The starting design is a 74-residue helical minibinder set against 3-deoxy-manno-octulosonate cytidylyltransferase from Enterobacterales. Its first and fourth helices make most of the contact.

Target sequence: MNFIIIIPARLLSTRFPNKPLVKIGGKPMIIRTIESAEQSGAKRIIVATDHQKIADMVKKSGKEVYITKKQHNSGTERLFEVIENFKFEDNQIVVNLQVDEPFIPGCVIKKVVNILNNKNVDVSTLAIPTNKKVEIFNPNTVKVITDASGNALYFSRSVIPWCKNYKSFKSVFLRHIGIYAYHAKFIRLYVKLLPVKIEKLENLEQLRILWYRKKIYVLIENVRECISINTPEDLKHINKFFKF

Starting design: RHFEFTGMEQMQTLALLYFVFGEAYGEDPDVTFEDFLEELEEYGFEIDDVKKTLGLTLDDLEEVYDFLFDLFSQ

The predicted pose of the binder on its target:
Amino acid sequence: MNFIIIIPARLLSTRFPNKPLVKIGGKPMIIRTIESAEQSGAKRIIVATDHQKIADMVKKSGKEVYITKKQHNSGTERLFEVIENFKFEDNQIVVNLQVDEPFIPGCVIKKVVNILNNKNVDVSTLAIPTNKKVEIFNPNTVKVITDASGNALYFSRSVIPWCKNYKSFKSVFLRHIGIYAYHAKFIRLYVKLLPVKIEKLENLEQLRILWYRKKIYVLIENVRECISINTPEDLKHINKFFKF
Amino acid sequence: RHFEFTGMEQMQTLALLYFVFGEAYGEDPDVTFEDFLEELEEYGFEIDDVKKTLGLTLDDLEEVYDFLFDLFSQ
Repeated sequence: MNFIIIIPARLLSTRFPNKPLVKIGGKPMIIRTIESAEQSGAKRIIVATDHQKIADMVKKSGKEVYITKKQHNSGTERLFEVIENFKFEDNQIVVNLQVDEPFIPGCVIKKVVNILNNKNVDVSTLAIPTNKKVEIFNPNTVKVITDASGNALYFSRSVIPWCKNYKSFKSVFLRHIGIYAYHAKFIRLYVKLLPVKIEKLENLEQLRILWYRKKIYVLIENVRECISINTPEDLKHINKFFKF
Repeated sequence: RHFEFTGMEQMQTLALLYFVFGEAYGEDPDVTFEDFLEELEEYGFEIDDVKKTLGLTLDDLEEVYDFLFDLFSQ
């Protein structure tokens, strides 16, 4: 397939230290994410990190890593460095796959990519319908609302849309999944856009894209494999099952 | 009993079972094995395909359910 997957990765998290290196069923999370990416048939898969420990792990597993030379405040800026270093053409489709999404099926990754071929949009991403209280009300879970064409209207850590009785409406709420596809040209544009207040308030990079009136198409798939591992306690719980 | 699962498709199927059980248990902690199977089918998964991917009999899958029930009830 003619798309490239870049997995930006860093170690520093106050909530979940060393998250990319923690084991899921006996393998580091970063390696699981690479294996999910490999299911997609991507032309190339590159882990982009500024941390030597992550780079060493990826190299030891026989996988490609690029050690970024600049300190970046965002995963998208890290993608930009990779794109420029390897001189990817403007029309090259690039997938930004977050390291903490280790279970996205390869066929779904391909569907996200194919949106760019089938729709006149700048970015494609993924959301899962949810009716779970713990997801809807958790600020670590990003919710998205879309228009009639499937384009994102807004992303928020708050509950959107507001619903008086959230249990009355099946699939009203959409949980955003950290995968994006775009052309390299769009990333080159993105890094020229000034940061905006709403992006900082929500701590959501994609809000800059919406602020400047660029289109994000949201593929809605009922991808149940995309379980949330937000805390070490979550990991411990699921690992008991994976080691069953 | 110990099961060995190493492939990404198997791991994705385990994640599915974990998720679906967690959904059913969250709605009603008295979820039965039959309820669990019904939830899997409602999510669009054929029980025979799940069994084939994991190399499990139906009895083995019930052991998985028993394990999940114990895990979530702790």

The binder's first helix runs from the target's Arg32 and Gln39, past Phe103, to Arg224 and Lys132. Its fourth helix rests on the target's C-terminal stretch, around His237, Phe241 and Phe244. All the structures here are computed, and every effect on binding is a prediction model's assessment of the interface, not a measurement. Each candidate makes one replacement in the best design so far, the incumbent, and is compared with it.

## Candidate 1: Met8

What happens on changing the binder's methionine 8 to leucine?

Result: The replacement is expected to hurt badly. From the first helix, Met8 lies against the target's Arg32, Glu35 and Gln39, and with leucine the model cannot place the binder reliably. Both side chains are hydrophobic, so methionine's longer, unbranched shape may be what matters.

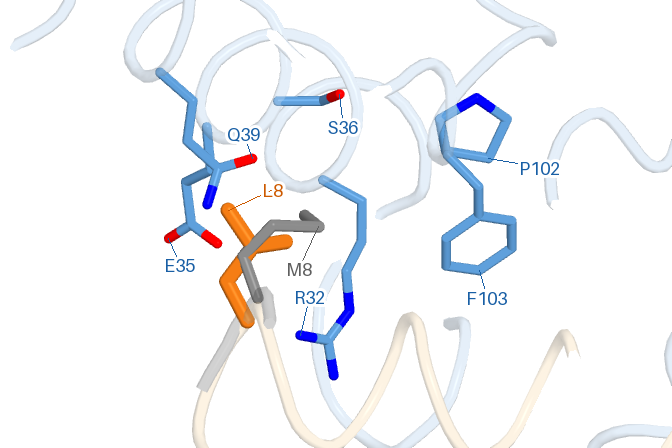
Methionine 8 to leucine, with the old side chain in gray, the new one in orange and target residues, including Arg32, Glu35 and Gln39, in blue. The close-ups each come from a single predicted structure, whose polar contacts are dashed; only those that persist from model to model count as bonds in the text.

## Candidate 2: Phe3

How does the binder fare on changing phenylalanine 3 to isoleucine, in its opening loop?

Result: By the model, it is less likely to bind. Isoleucine still touches the target's Phe244, but the backbone hydrogen bond to that residue is gone, and binder Phe19 loses contact with target Ile227. A flat ring may hold the two backbones together better than a branched side chain does.

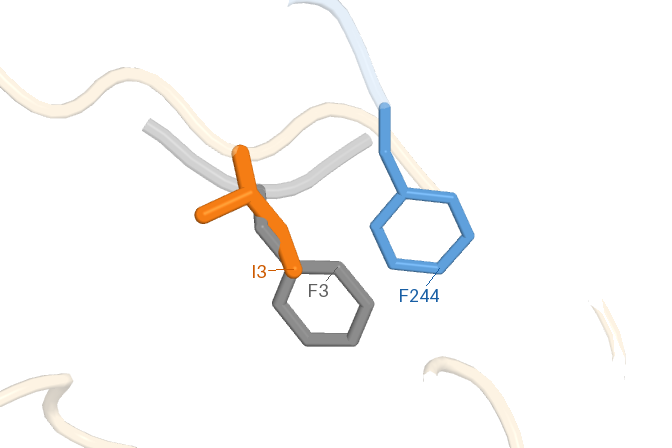
Phenylalanine 3 to isoleucine, beside the target's Phe244.

## Candidate 3: Ala15

What about alanine 15 to glutamine, midway along the first helix?

Result: This candidate is far less likely to bind, by the model. Ala15 nestles against the target's Phe103, Glu225 and Ile227, while the glutamine version has no dependable docking position. A long polar side chain probably lacks room in this largely hydrophobic spot.

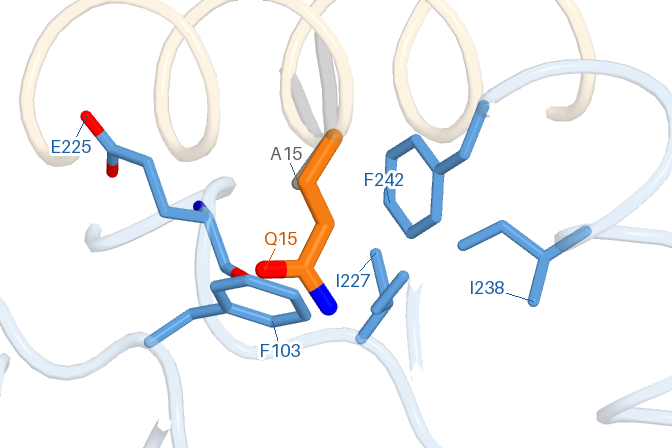
Alanine 15 to glutamine, laid onto the earlier pose near target Phe103, Glu225 and Ile227.

## Candidate 4: Val64

In the fourth helix, what comes of changing valine 64 to tyrosine?

Result: It is expected to hurt a great deal. Valine sits against the target's Phe241 and Phe244, and tyrosine leaves the binder's placement uncertain. Aromatic rings often pair well, but this one may be too large or too polar for the space.

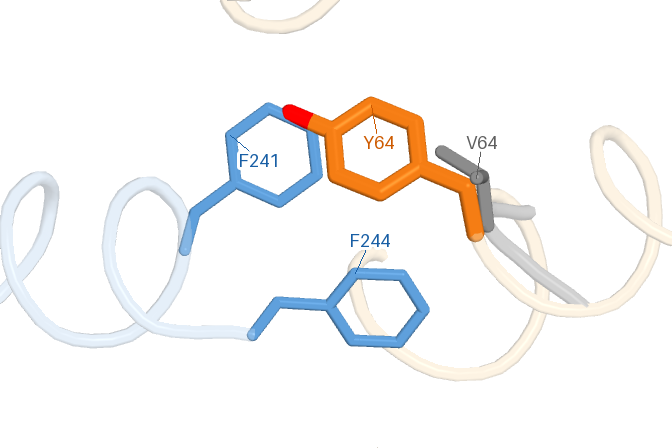
Valine 64 to tyrosine, overlaid on the earlier pose with target Phe241 and Phe244.

## Candidate 5: Glu23

What does a charge reversal in the first helix, glutamate 23 to lysine, do?

Result: The model makes binding much less likely. Glu23 forms a salt bridge with the target's Lys132, whereas the lysine version yields no trustworthy complex. Putting a positive charge beside a positive part of the target is a plausible cause.

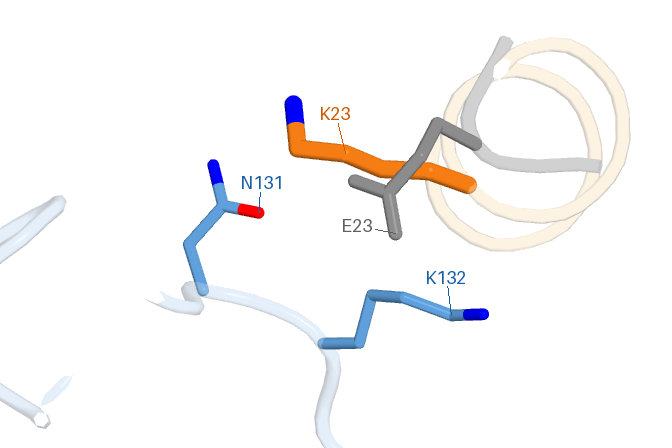
Glutamate 23 to lysine, with target Asn131 and Lys132.

## Candidate 6: Leu16

What follows from changing leucine 16 to alanine, also in the first helix?

Result: This is expected to help greatly, and the candidate becomes the incumbent. Leucine only grazes the target's Arg224 and Glu225, while the smaller alanine settles against both. Binder Met8 now reaches target Phe103, binder Phe19 reaches target Lys132, and binder Val20 reaches target Arg224, although Glu23 gives up its salt bridge to the target's Lys132. The spread of new contacts suggests that leucine's bulk holds the helix off the surface.

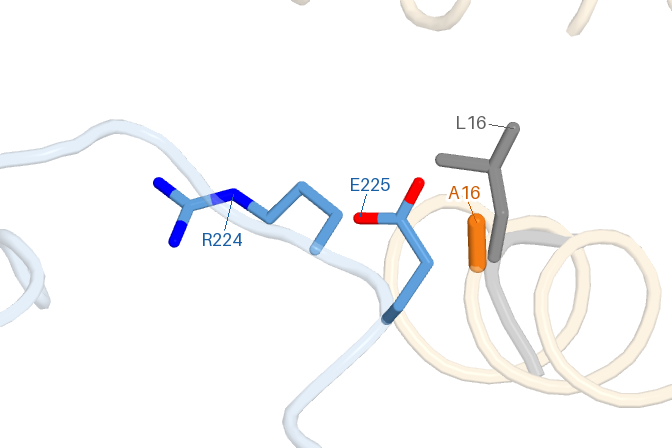
Leucine 16 to alanine, next to target Arg224 and Glu225.

## Candidate 7: Leu71

With Ala16 carried forward, how does leucine 71 to arginine fare in the fourth helix?

Result: Binding is far less likely, by the model. Leucine rests on the target's His237, Lys240 and Phe241. Arginine adds a hydrogen bond to His237 but lets go of Phe241. Contacts shift elsewhere too, with gains in the binder's opening loop and losses at Met8, Ala15 and Leu17. The new hydrogen bond seems a poor trade for hydrophobic packing.

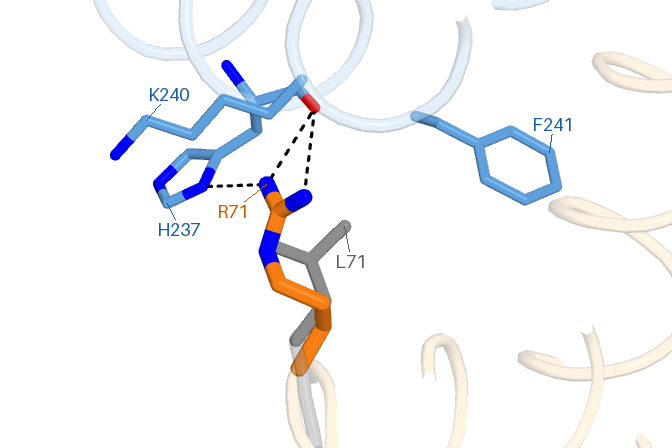
Leucine 71 to arginine, among target His237, Lys240 and Phe241.

## Candidate 8: Leu68

One helical turn away, what is the effect of leucine 68 to tryptophan?

Result: The change is expected to hurt severely. Leucine lies snugly on the target's Phe241, but tryptophan hardly meets it despite its size. Binder Gln12 also loses a hydrogen bond to the backbone of target Ile104. Again the opening loop gains contacts, so the large ring may be shifting how the whole binder sits.

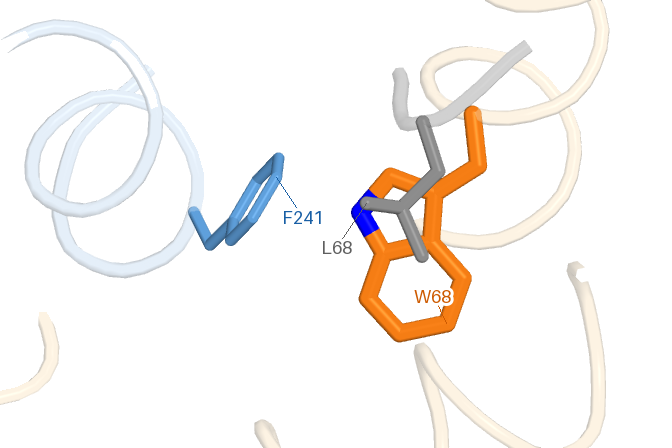
Leucine 68 to tryptophan, beside target Phe241.

## Candidate 9: Val20

Back in the first helix, what about valine 20 to aspartate?

Result: By the model, this version is much less likely to bind. Valine leans on the target's Arg224, and with aspartate no reliable arrangement emerges. An acid could in principle pair with arginine, but this contact may depend on nonpolar packing, and aspartate is also a poor helix former.

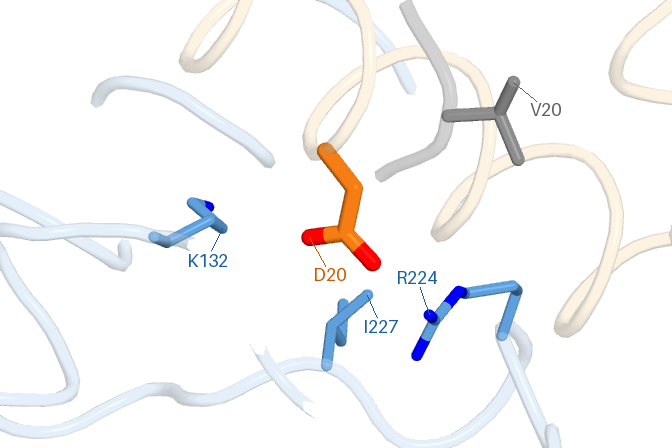
Valine 20 to aspartate, laid onto the earlier pose near target Lys132, Arg224 and Ile227.

## Candidate 10: Met8

How does the incumbent respond to changing methionine 8 to proline?

Result: Proline is expected to hurt greatly. It keeps contact with the target's Glu35 and Gln39 but no longer reaches Arg32, Ser36 or Phe103. Binder Gln12 also loses its hydrogen bonds to the target's backbone. Proline can disturb a helix, but since leucine fares badly too, lost reach is the likelier common explanation.

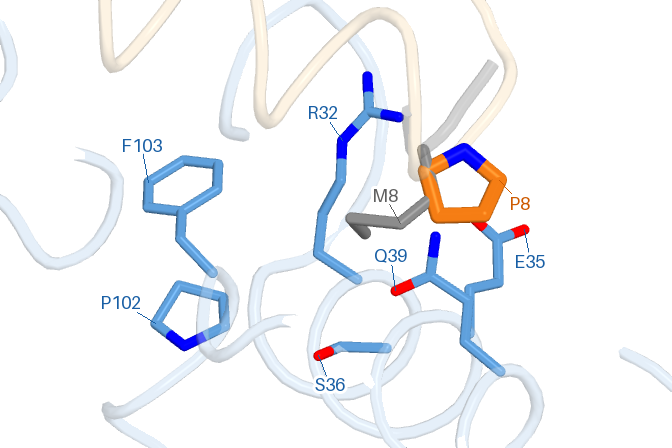
Methionine 8 to proline, with target Arg32, Glu35, Ser36, Gln39 and Phe103.

## Candidate 11: Gln12

What does glutamine 12 to lysine do in the first helix?

Result: It leaves the design far less likely to bind, by the model. Glutamine hydrogen bonds to the target's Gln39 and to the backbone of Phe103 and Ile104. Lysine bonds to target Ser36 and Gln39 but drops the backbone links. Glutamine's amide can both donate and accept hydrogen bonds, which probably suits this site better than lysine's donor-only tip.

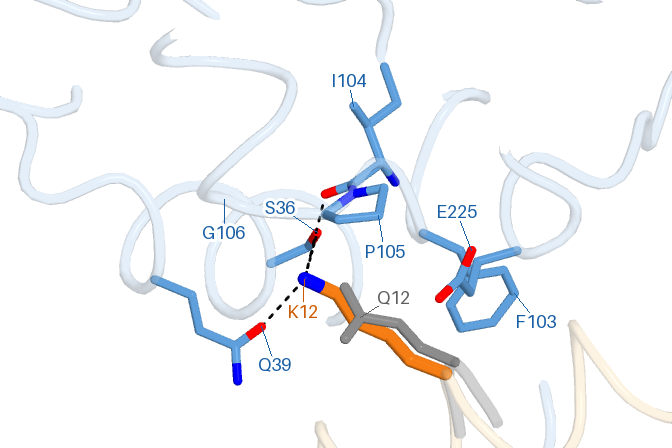
Glutamine 12 to lysine, near target Ser36, Gln39, Phe103 and Ile104.

## Candidate 12: Val64

And what of valine 64 to asparagine?

Result: This replacement is expected to hurt badly. The model no longer settles on a placement for the binder. Asparagine is close to valine in size but polar, and so ill matched to the target's Phe241 and Phe244. Together with the tyrosine result, this suggests a need for something both compact and nonpolar.

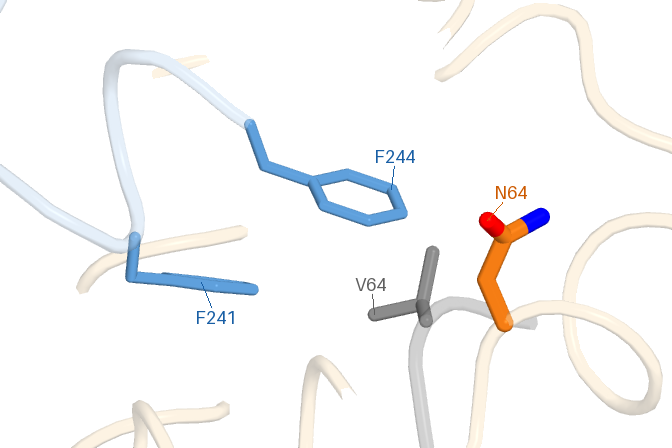
Valine 64 to asparagine, overlaid on the earlier pose with target Phe241 and Phe244.

## Candidate 13: Phe45

In the loop after the second helix, what comes of phenylalanine 45 to tyrosine?

Result: The candidate is more likely to bind, by the model, and takes over as incumbent. The ring still lies against the target's Arg224 and Glu225, and tyrosine adds hydrogen bonds to Glu225 and the backbone of Arg224. Binder Phe19 also picks up target Ile128 and Cys226. The hydroxyl appears to supply polar partners without sacrificing existing packing.

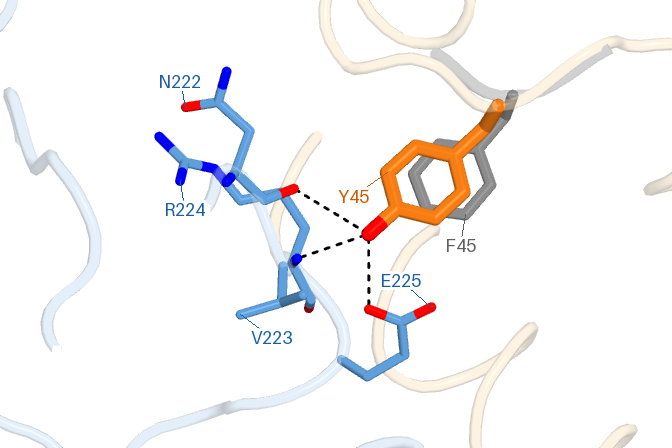
Phenylalanine 45 to tyrosine, alongside target Asn222, Val223, Arg224 and Glu225.

## Candidate 14: Phe19

With Ala16 and Tyr45 in place, what happens on changing phenylalanine 19 to serine?

Result: It is expected to make little difference, and the incumbent keeps phenylalanine. From the first helix, the ring touches the target's Ile128, Lys132, Arg224, Cys226 and Ile227, while serine retains only Arg224. The contacts do not explain why losing so much costs so little.

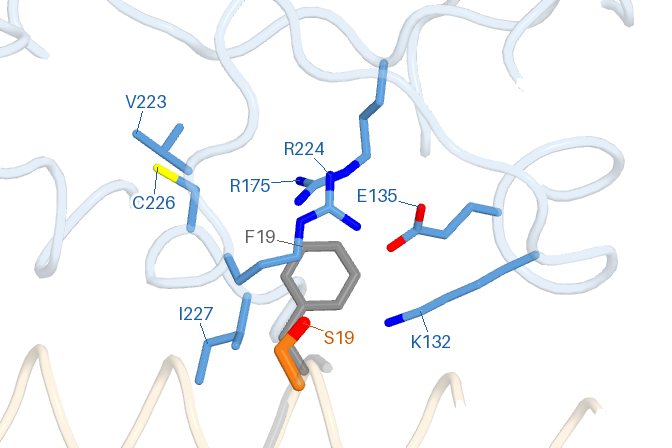
Phenylalanine 19 to serine, with target Lys132, Arg224, Cys226 and Ile227.

## Candidate 15: Leu14

How does leucine 14 to alanine fare in the same helix?

Result: Alanine is expected to help, and it joins Ala16 and Tyr45 in a new incumbent. Like leucine, it touches the target's Phe241 and Phe242. Nearby, binder Glu4 meets target Lys243, and binder Phe5 gains contact with target Phe241 and a backbone hydrogen bond with Phe242, though binder Thr6 loses its hydrogen bond to target Arg32. A smaller side chain may let the opening loop draw closer, but similar loop contacts appear in candidates 7 and 8, so they are no guarantee of improvement.

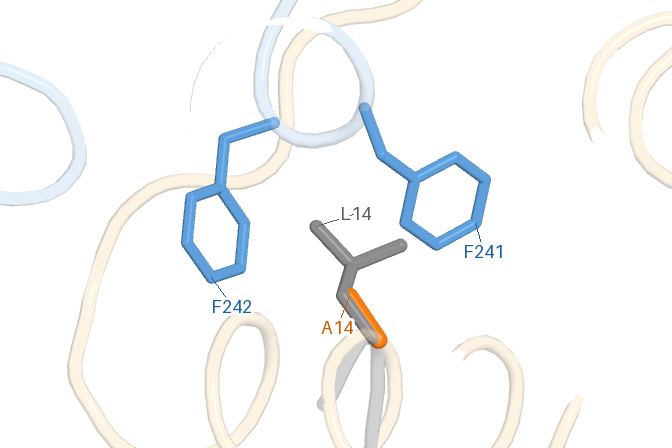
Leucine 14 to alanine, beside target Phe241 and Phe242.

## Candidate 16: Glu23

What does glutamate 23 to lysine do in this updated design?

Result: As before, the model makes binding far less likely. In the incumbent, Glu23 touches the target's Lys132 and forms a salt bridge with Arg224. Lysine finds its own salt bridges, to target Glu135 and Glu225, but comes close to the positive Arg175. Binder Gln12 and Ala15 lose contact with target Glu225, and binder Ala16 with target Arg224. Repulsion and a less well seated helix may outweigh the new pairings.

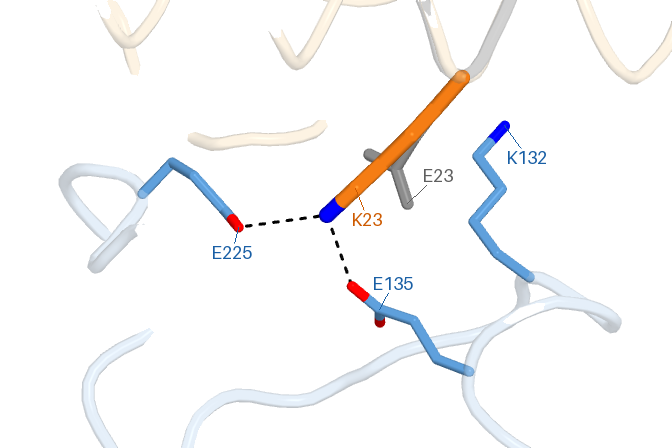
Glutamate 23 to lysine, with the old binder laid onto the new pose near target Lys132, Glu135 and Glu225.

## Candidate 17: Leu71

And how does leucine 71 to arginine fare in the same incumbent?

Result: It is again expected to hurt a great deal. Leucine rests on the target's His237 and Lys240, with a backbone hydrogen bond to His237, while arginine merely brushes that histidine. Binder Phe67 also parts from target Lys240, and binder Tyr43 loses its hydrogen bond to target Arg224. Both arginine candidates point to a preference for a nonpolar side chain here.

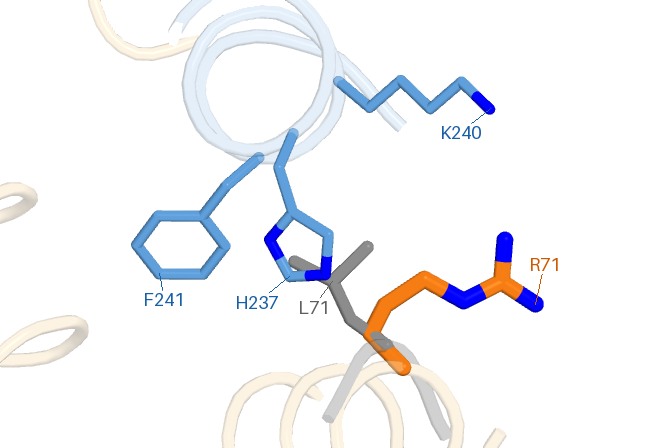
Leucine 71 to arginine, shown with target His237, Lys240 and Phe241.

## The resulting design

The best design is candidate 15, which combines leucine 16 to alanine, phenylalanine 45 to tyrosine and leucine 14 to alanine. By the model, it is far more likely to bind than the starting design, and its interface is predicted with confidence.

Final design: RHFEFTGMEQMQTAAALYFVFGEAYGEDPDVTFEDFLEELEEYGYEIDDVKKTLGLTLDDLEEVYDFLFDLFSQ

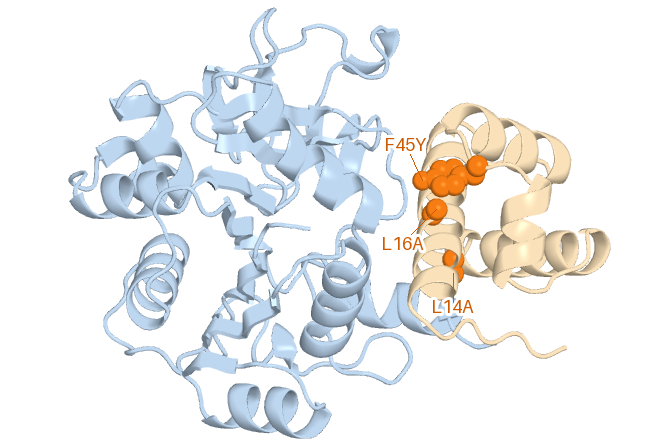
The whole final complex, with the target in pale blue, the binder in pale orange and the side chains that differ from the start as orange spheres.

## What this target wants

The predictions favor a first helix that lies close to the target, with alanine at binder positions 14, 15 and 16. Around those small residues, they favor a long, flexible methionine at 8, a glutamine at 12 that bonds to the target's backbone, a nonpolar valine at 20, and a negative glutamate at 23 near the target's Lys132 and Arg224. Position 19 looks more forgiving, since serine does about as well as phenylalanine.

Against the target's aromatic C-terminal stretch, the predictions favor the binder's Phe3 and the modestly sized hydrophobic Val64, Leu68 and Leu71. At binder position 45 they favor tyrosine, which both packs and hydrogen bonds against the target's Arg224 and Glu225.

They argue against extra bulk at binder positions 14 to 16, 64 and 68, against leucine or proline at 8, against polar substitutes for the valines at 20 and 64, and against positive charge at 12, 23 and 71. Across these candidates, a new hydrogen bond or salt bridge is expected to help only when the packing around it survives.